The site on this terminase posed a problem of mixed chemistry: acidic side chains lay around a patch of alanine, valine and methionine, with backbone groups open to hydrogen bonding. A nanobody had to cover the nonpolar surface without leaving nearby charges short of partners. Every structure and binding effect described here was computed, not measured.

Target sequence: MKFFEVCDPYYALIKANTKERALKLYTEAVVDDDGHLSDEIKEVGMLYAAVKHSRTVTEDQELSPISDVLEELQSDEERVLIMDGAIL

Starting nanobody: DVQLVESGGGLVQPGGSLRLSCAASGRTVSNFPYGWFRQAPGKAREFVVAISWRGRTKDAVSLEGRFTISRDNAKNTVYLQINSLRPEDTAVYYCASAKRIKPGLRDDEEDYAYWGQGTLVTVSS

Here is the predicted structure of the unmutated complex.
């Protein structure tokens, strides 16, 4: 399982098996591809993803519990880990 | 294509409990918001309960916490647990999902793009 970060047009951190899967999940969940998404998406390491996810406040202005962060990082499911609060 | 299929409706006695299922295909339940709505005969469809993409829930205050939404990612299914059933709970229950992840929990039916066909719950008087 790999981790991907998109900073533009809307921020997301995504866990997915491949870049192609991460792109698909981003366009399903966040916003349509404006033609530049493939250039904006970057693979990141698990340690980076873990630190980023654990330090990001939710829409409730609270950090996710460490146990929830670890469960989400370690599961076999592809998913959005963080999404831009302006969309949420 | 996103499809939602409700099941589990039927005839129940007042005070009983029932669990409805919403089998989803075309998207995972863990990444998107889902909601339950209901429509009693001759009434407008009304919000019951919703779950956000991160698993936070919101229920209609008038339902006094008797309705609980949950999901099972392995089965790709959303559930509605209905407790302490009353005759006024008789309605067709609909499962819905928003097109994308949206801010906050969604209690407005206009925010939902995908709808099931509904399952009838009848509570005997």
């Amino acid at each position: 399982m790999k981790f991907f970060e998109v900073c533009d047009p809307y921020y997301a951190l995504i866990k997915a098996n491949t870049k192609e899967r991460a792109l698909k999940l981003y366009t399903e969940a966040v916003v349509d591809d404006d033609g530049h998404l493939s250039d904006e998406i970057k693979e990141v390491g698990m340690l980076y993803a873990a630190v980023k996810h654990s330090r990001t406040v939710t829409e409730d202005q609270e950090l996710s519990p460490i146990s929830d962060v670890l469960e989400e990082l370690q599961s076999d499911e592809e998913r959005v880990l963080i999404m831009d609060g302006a969309i949420l | 294509d996103v499809q939602l299929v409700e099941s589990g409706g039927g005839l129940v006695q007042p005070g009983g409990s029932l669990r409805l299922s919403c089998a989803a295909s075309g998207r995972t339940v863990s990444n998107f918001p889902y909601g339950w709505f209901r429509q009693a005969p001759g009434k407008a469809r009304e919000f019951v309960v919703a779950i956000s993409w991160r698993g936070r829930t919101k229920d209609a205050v008038s339902l006094e916490g008797r309705f609980t939404i949950s999901r099972d990612n392995a089965k790709n299914t959303v559930y509605l647990q209905i407790n302490s059933l009353r005759p006024e709970d008789t309605a067709v229950y609909y499962c819905a999902s928003a097109k994308r992840i949206k801010p906050g929990l969604r209690d407005d039916e206009e925010d939902y793009a995908y709808w099931g066909q509904g399952t009838l719950v009848t509570v005997s008087s």

Residues are numbered sequentially along each chain, not by an antibody scheme. Each step made replacements in the template, the best design up to that point.

The first step made R100Y/I101A/K102S in CDR3. Binder Arg100 had formed a salt bridge with target Asp32, Ile101 had rested on target Ala29 and Met83, and Lys102 had grazed target Ile87 and Leu88. With these replacements in place, the target was predicted to be engaged worse than by the template. No reliable pose emerged, although shortening isoleucine to alanine plausibly cost nonpolar contact.

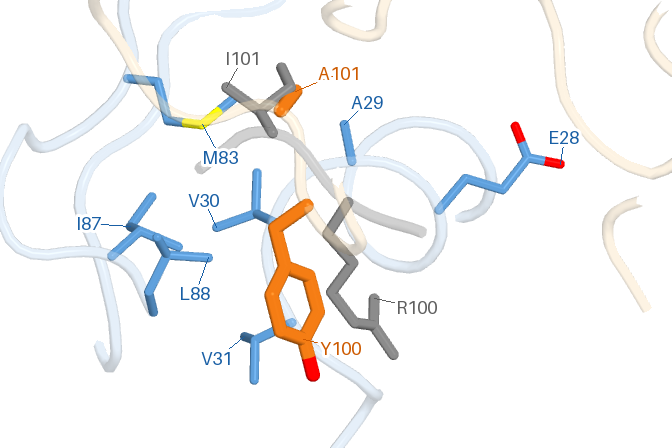
R100Y/I101A near target Ala29, Val30 and Met83, with old side chains gray, new ones orange and target residues blue. Dashes in these pictures mark polar contacts in a single prediction; the text follows the consensus of the predictions, so the two can differ.

Next came S30D/I101V. Binder Ser30, in CDR1, had hydrogen-bonded to target Glu77, while Ile101 had covered target Ala29 and Met83. Here the pair lowered predicted binding, and the pose was uncertain. Aspartate may have repelled the glutamate, or valine may have been too short for the patch.

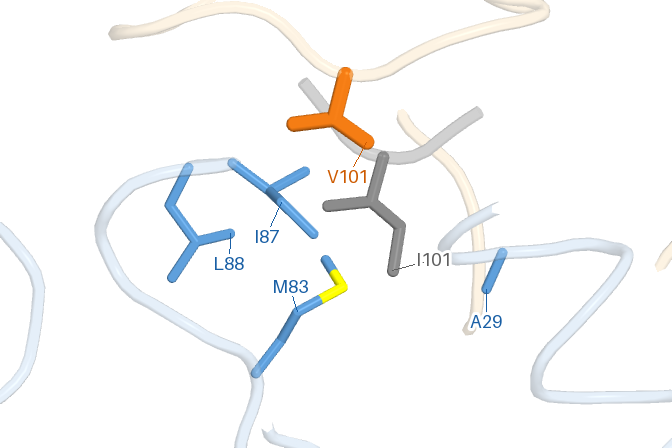
I101V laid onto the template's pose, beside target Ala29 and Met83.

N31V/R56L/P103E reached all three loops. Binder Asn31 had hydrogen-bonded to the backbone of target Glu78 and Val80, Arg56 in CDR2 had paired with target Glu59 and Asp60, and Pro103 had touched target Leu88. Modelled binding suffered, and no new contacts could be trusted. Removing a positive charge while adding a negative one probably suited this acidic surface poorly.

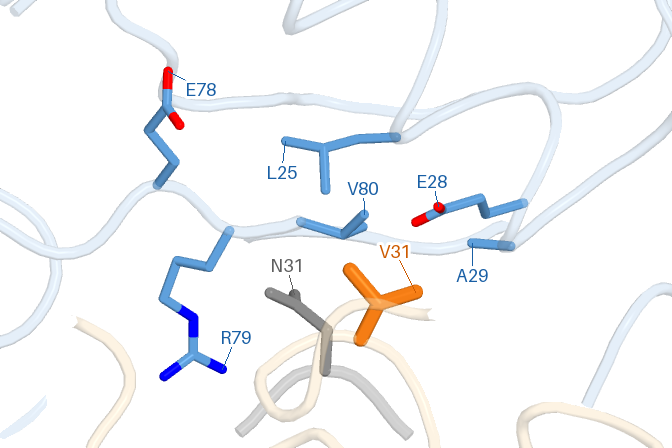
N31V among target Leu25, Glu78, Arg79 and Val80.

R100H/P103V replaced the binder arginine that bridged to target Asp32 and the proline that lay against target Leu88. After this step, the binder showed a loss in predicted affinity relative to the template. Its placement was unresolved, but histidine, shorter and mostly neutral, would be unlikely to reproduce the salt bridge.

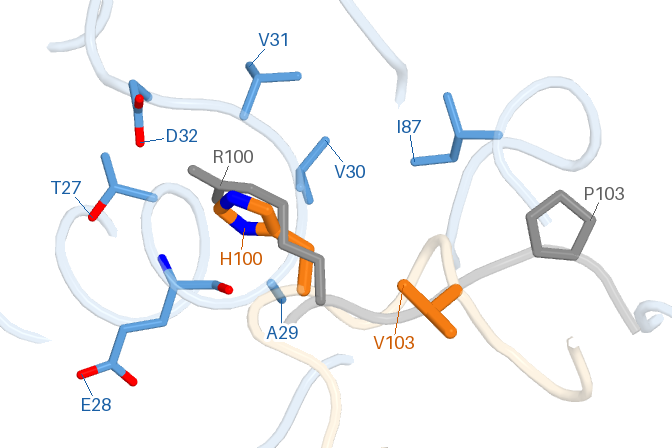
R100H/P103V near target Thr27, Val31, Asp32 and Ile87.

F32N/R100Y/I101G changed binder Phe32, which had leaned on target Glu28 and Ala29, along with the CDR3 residues that met target Asp32 and Met83. With all three in place, computed engagement was poorer than the template's, and the geometry was doubtful. Losing both the phenyl ring and the isoleucine side chain may have left target Ala29 poorly covered.

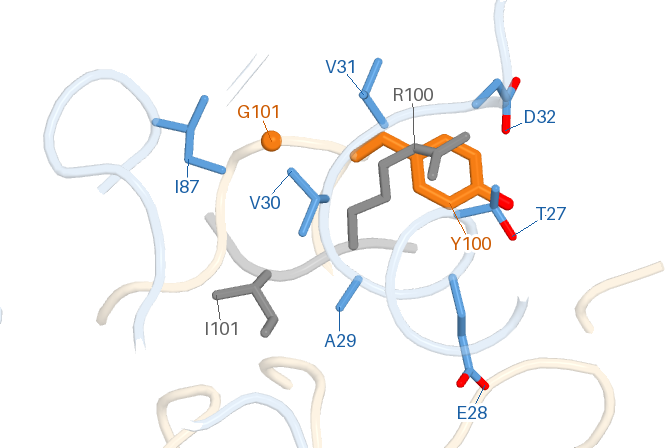
R100Y/I101G beside target Glu28, Ala29 and Asp32.

R56Q/R100Y exchanged two binder arginines, the first paired with target Glu59 and Asp60, the second with target Asp32. Here the replacements kept predicted binding about steady, and the starting design remained the template. Binder Gln56 hydrogen-bonded to target Asp60, while Tyr100 lay along target Glu28 through Val31 and hydrogen-bonded to Asp32. Binder Pro103 lost its contact with target Leu88. Neutral hydrogen bonds and aromatic packing apparently made up for the salt bridges, suggesting that tyrosine alone did not explain the earlier losses.

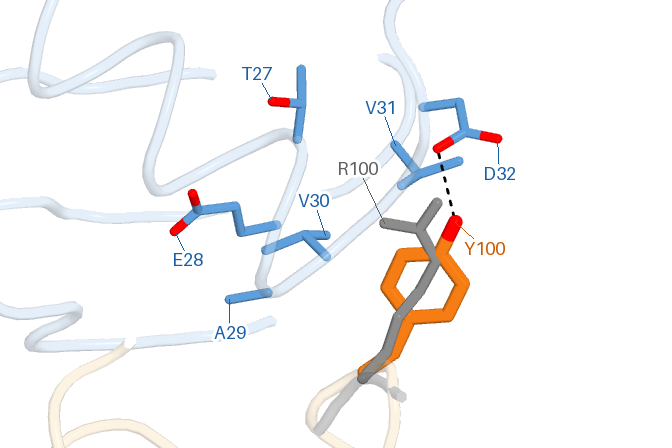
R100Y along the target stretch from Thr27 to Asp32.

S30I/K102R replaced the binder serine that hydrogen-bonded to target Glu77 and the lysine that skimmed target Ile87 and Leu88. Predicted binding improved, and this design became the template. Binder Ile30 packed against target Glu77 and Arg79, and Arg102 reached target Met83, although Pro103 left target Leu88. Charged side chains have nonpolar stems that can pack, so added surface contact at either position could have supplied the gain.

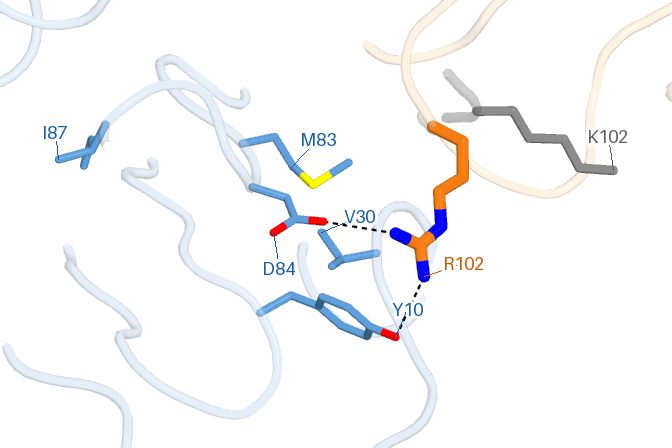
K102R near target Val30, Met83, Asp84 and Ile87.

I30S/F32R/R56H followed. In the template, Ile30 had rested on target Glu77 and Arg79, Phe32 had met target Glu28 and Ala29, and Arg56 had bridged to target Asp60. After these replacements, the binder showed a large loss in computed affinity and had no dependable pose. Disturbing CDR1 packing and a CDR2 salt bridge together may have removed too much support.

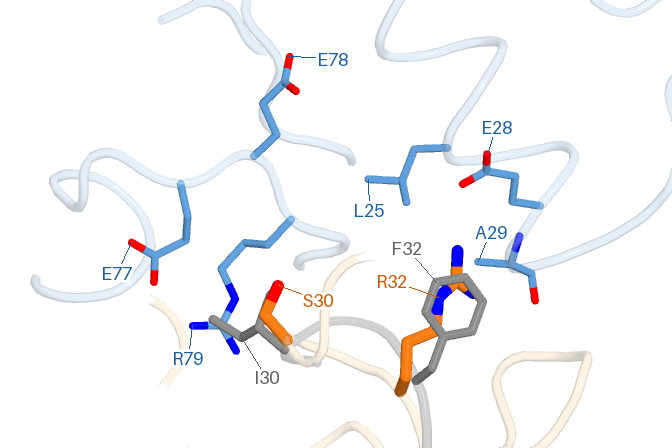
I30S/F32R laid onto the template's pose, near target Glu28, Ala29, Glu77 and Arg79.

N31I/R100N/R102G altered binder Asn31, bonded to the backbone of target Glu78 and Val80, and the arginines that met target Asp32 and Met83. With this set in place, the target was predicted to be engaged far worse. The contacts could not be established, but isoleucine has no side-chain hydrogen bonds to offer, and neither asparagine nor glycine has arginine's reach or charge.

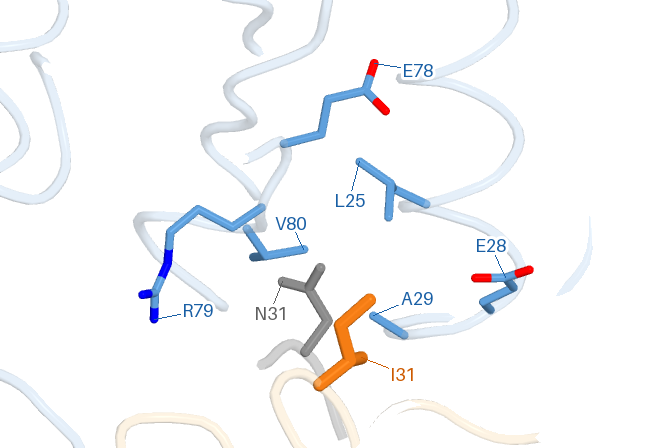
N31I beside target Leu25, Glu78 and Val80.

I30S/R56H changed the binder's contacts with target Glu77 and Arg79 and its salt bridge to target Asp60. Here the pair lowered modelled binding. Binder Ser30 regained its hydrogen bonds to target Glu77 and Arg79, while His56 settled against target Thr58 without a salt bridge. Either the lost charge pair or the lost isoleucine packing could have been responsible. The drop was smaller than with I30S/F32R/R56H, so F32R appeared harmful in that setting.

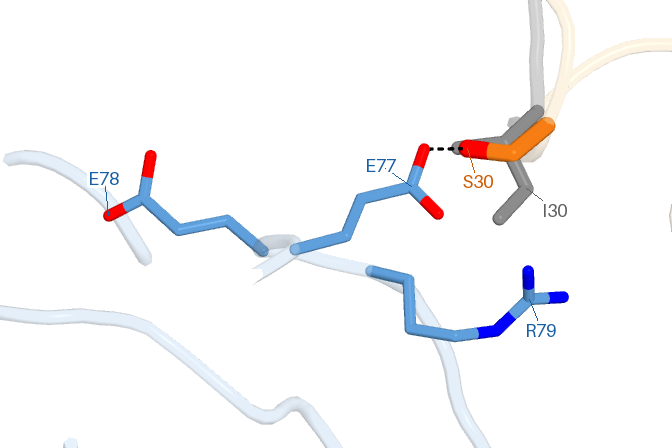
I30S beside target Glu77, Glu78 and Arg79.

F32N/R100Y/P103G replaced the binder ring on target Glu28 and Ala29, the arginine paired with target Asp32, and a proline that now only brushed target Glu59. Expected binding suffered, with no clear placement. Since Tyr100 had been tolerated once, suspicion fell on asparagine at position 32 or on glycine loosening CDR3, though neither was tested alone.

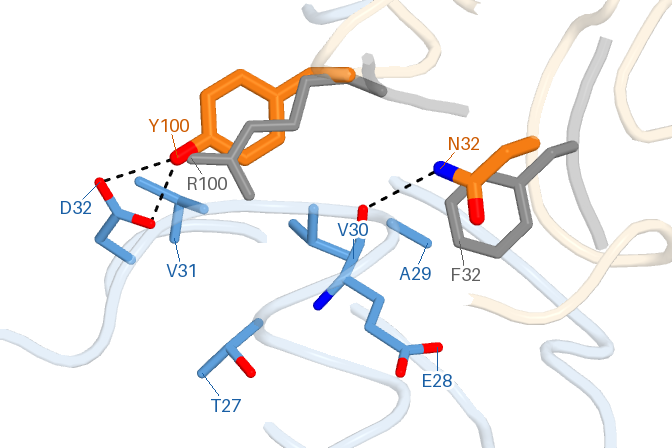
F32N/R100Y near target Glu28, Ala29 and Asp32.

R56Y/R100N/R102H exchanged the binder arginines that contacted target Asp60, Asp32 and Met83, respectively. After this step, predicted affinity fell far below the template's. No trustworthy complex was obtained, but shedding so much positive charge against an acidic target was a likely contributor.

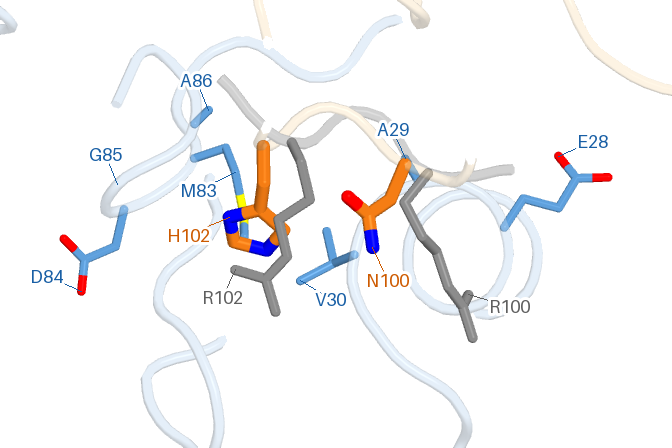
R100N/R102H near target Ala29, Val30, Met83 and Asp84.

F32R/G104T changed binder Phe32, which lay against target Glu28 and Ala29, and Gly104, which scarcely reached target Glu59. With both in place, modelled engagement was far worse than the template's, and the pose was unsettled. Lost ring packing may have mattered in this template, as may the restriction that a branched threonine places on a loop.

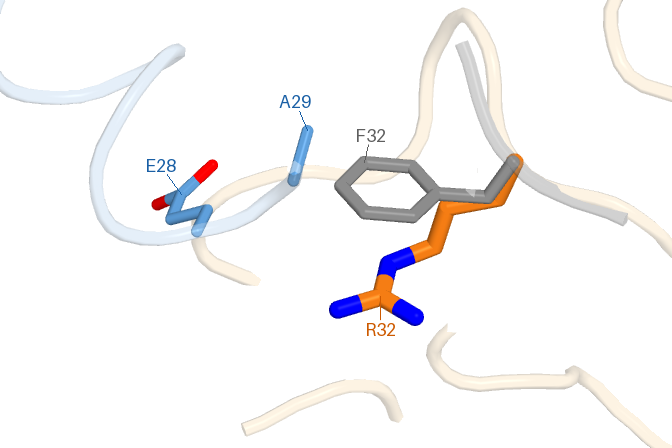
F32R laid onto the template's pose, beside target Glu28 and Ala29.

I30L/R102S revisited the binder residues that packed against target Glu77 and Arg79 and against target Met83. Here the replacements lowered computed binding and left the geometry uncertain. Serine was probably too short to preserve the arginine's contact, although leucine's different branching could also have contributed.

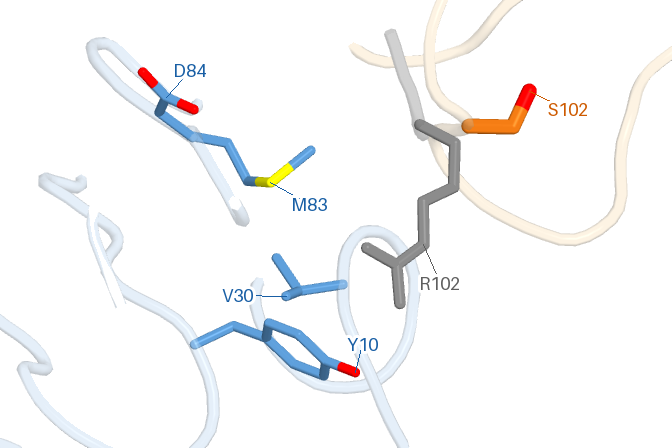
R102S near target Tyr10, Val30, Met83 and Asp84.

I30S/F32R/G104T replaced the binder isoleucine on target Glu77 and Arg79, the phenylalanine on target Glu28 and Ala29, and the glycine near target Glu59. Predicted binding improved greatly, and the design became the template. Binder Ser30 hydrogen-bonded to target Arg79 through both backbone and side chain, yet Arg32 only grazed the target and Thr104 made no steady contact. Elsewhere in CDR1, Thr28 and Asn31 gained hydrogen bonds to target Glu77, with Asn31 giving up its contacts to target Leu25, Glu78 and Arg79.

This design differed from the F32R/G104T variant only at position 30, so serine was decisive in that background. Its small polar side chain may have permitted a CDR1 arrangement that isoleucine obstructed. Direct contacts did not explain what Arg32 or Thr104 contributed.

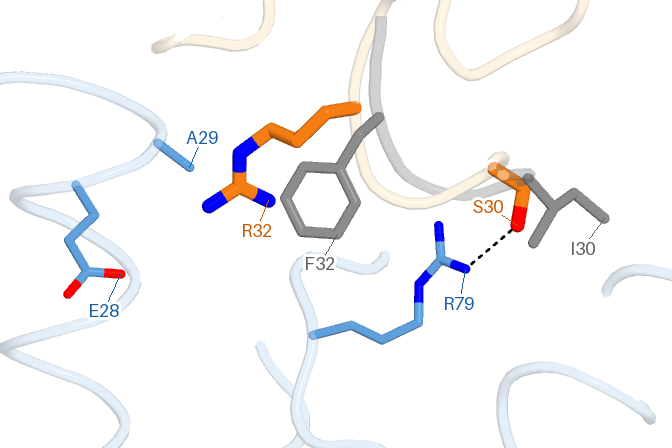
I30S/F32R near target Glu28, Ala29 and Arg79, with the previous binder laid onto the new pose.

T28I/R54N altered binder Thr28, hydrogen-bonded to target Glu77, and Arg54 in CDR2, which bridged to target Glu72 and bonded to the backbone of target Leu81. After these replacements, the binder showed a large loss in predicted affinity, with no credible pose. The lost polar contacts probably outweighed any relief of repulsion between binder Arg54 and nearby target Arg79.

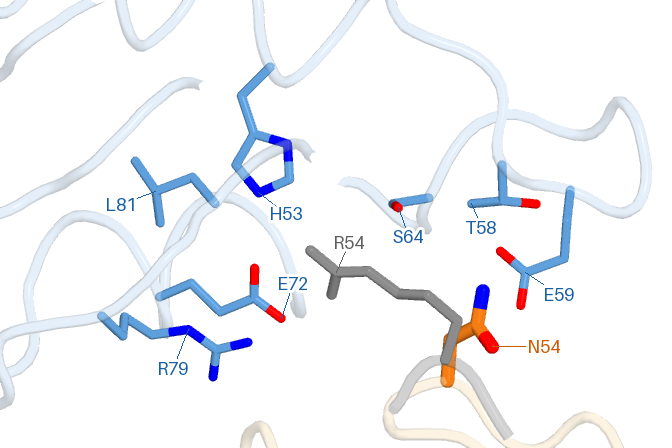
R54N laid onto the template's pose, among target Thr58, Glu72, Arg79 and Leu81.

N31L/R102P replaced the binder amide that bonded to target Glu77 and an arginine that now hydrogen-bonded to the backbone of target Val30 and Leu88 while lying against Ile87 and Leu88. With the pair in place, computed engagement was far weaker. The structure was unreliable, but neither new side chain could donate those hydrogen bonds, and proline may also have distorted CDR3.

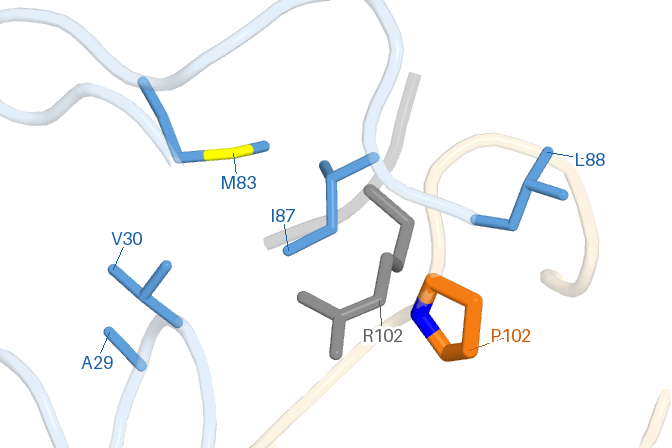
R102P laid onto the template's pose, near target Val30, Ile87 and Leu88.

T28N/N31L/R102Y changed both binder partners of target Glu77, together with the arginine that spanned target Val30 and Leu88. Here the replacements sharply lowered predicted binding, and the template was kept. With no firm pose, the cause remained an inference: leucine could not hydrogen-bond to the glutamate, and tyrosine's hydroxyl was unlikely to bridge the backbone sites as arginine had.

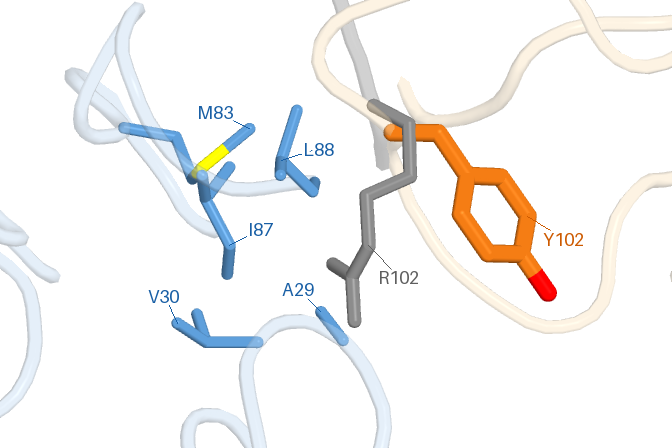
R102Y laid onto the template's pose, near target Val30, Met83 and Leu88.

The best design overall came from the I30S/F32R/G104T step and was predicted, with a confident interface, to bind far better than the starting nanobody. Because position 30 had returned to serine, its net replacements were F32R/K102R/G104T.

Final sequence: DVQLVESGGGLVQPGGSLRLSCAASGRTVSNRPYGWFRQAPGKAREFVVAISWRGRTKDAVSLEGRFTISRDNAKNTVYLQINSLRPEDTAVYYCASAKRIRPTLRDDEEDYAYWGQGTLVTVSS

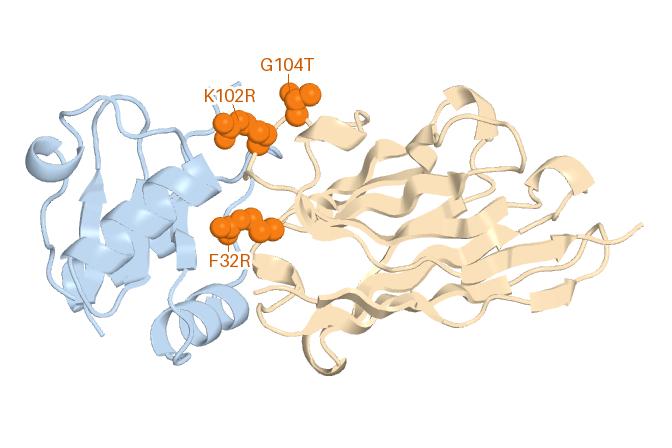
The whole final complex, with the target pale blue, the binder pale orange and the side chains of F32R/K102R/G104T as orange spheres.

The predictions favored a nonpolar center, with binder Trp53 and Ile101 covering target Val80 and Met83, surrounded by long hydrogen-bond donors. Binder Arg54 paired with target Glu72, Arg56 with target Glu59 and Asp60, and Arg100 with target Asp32, while Arg102 reached the target backbone at Val30 and Leu88. Gln56 with Tyr100 was a tolerated alternative in the starting design, and Trp53 was never varied. In CDR1, the favored arrangement placed small polar residues, Thr28, Ser30 and Asn31, against target Glu77 and Arg79, accompanied by binder Arg32 and Thr104.

The predictions disfavored combinations that shrank binder Ile101, made Asn31 nonpolar, replaced Pro103, added acidic residues or removed arginines without restoring their polar contacts. These replacements always came in groups, so individual blame remained uncertain. Binder positions 30, 32 and 104 were best judged together, since the same F32R/G104T pair gave a large predicted loss with Ile30 and a large predicted gain with Ser30.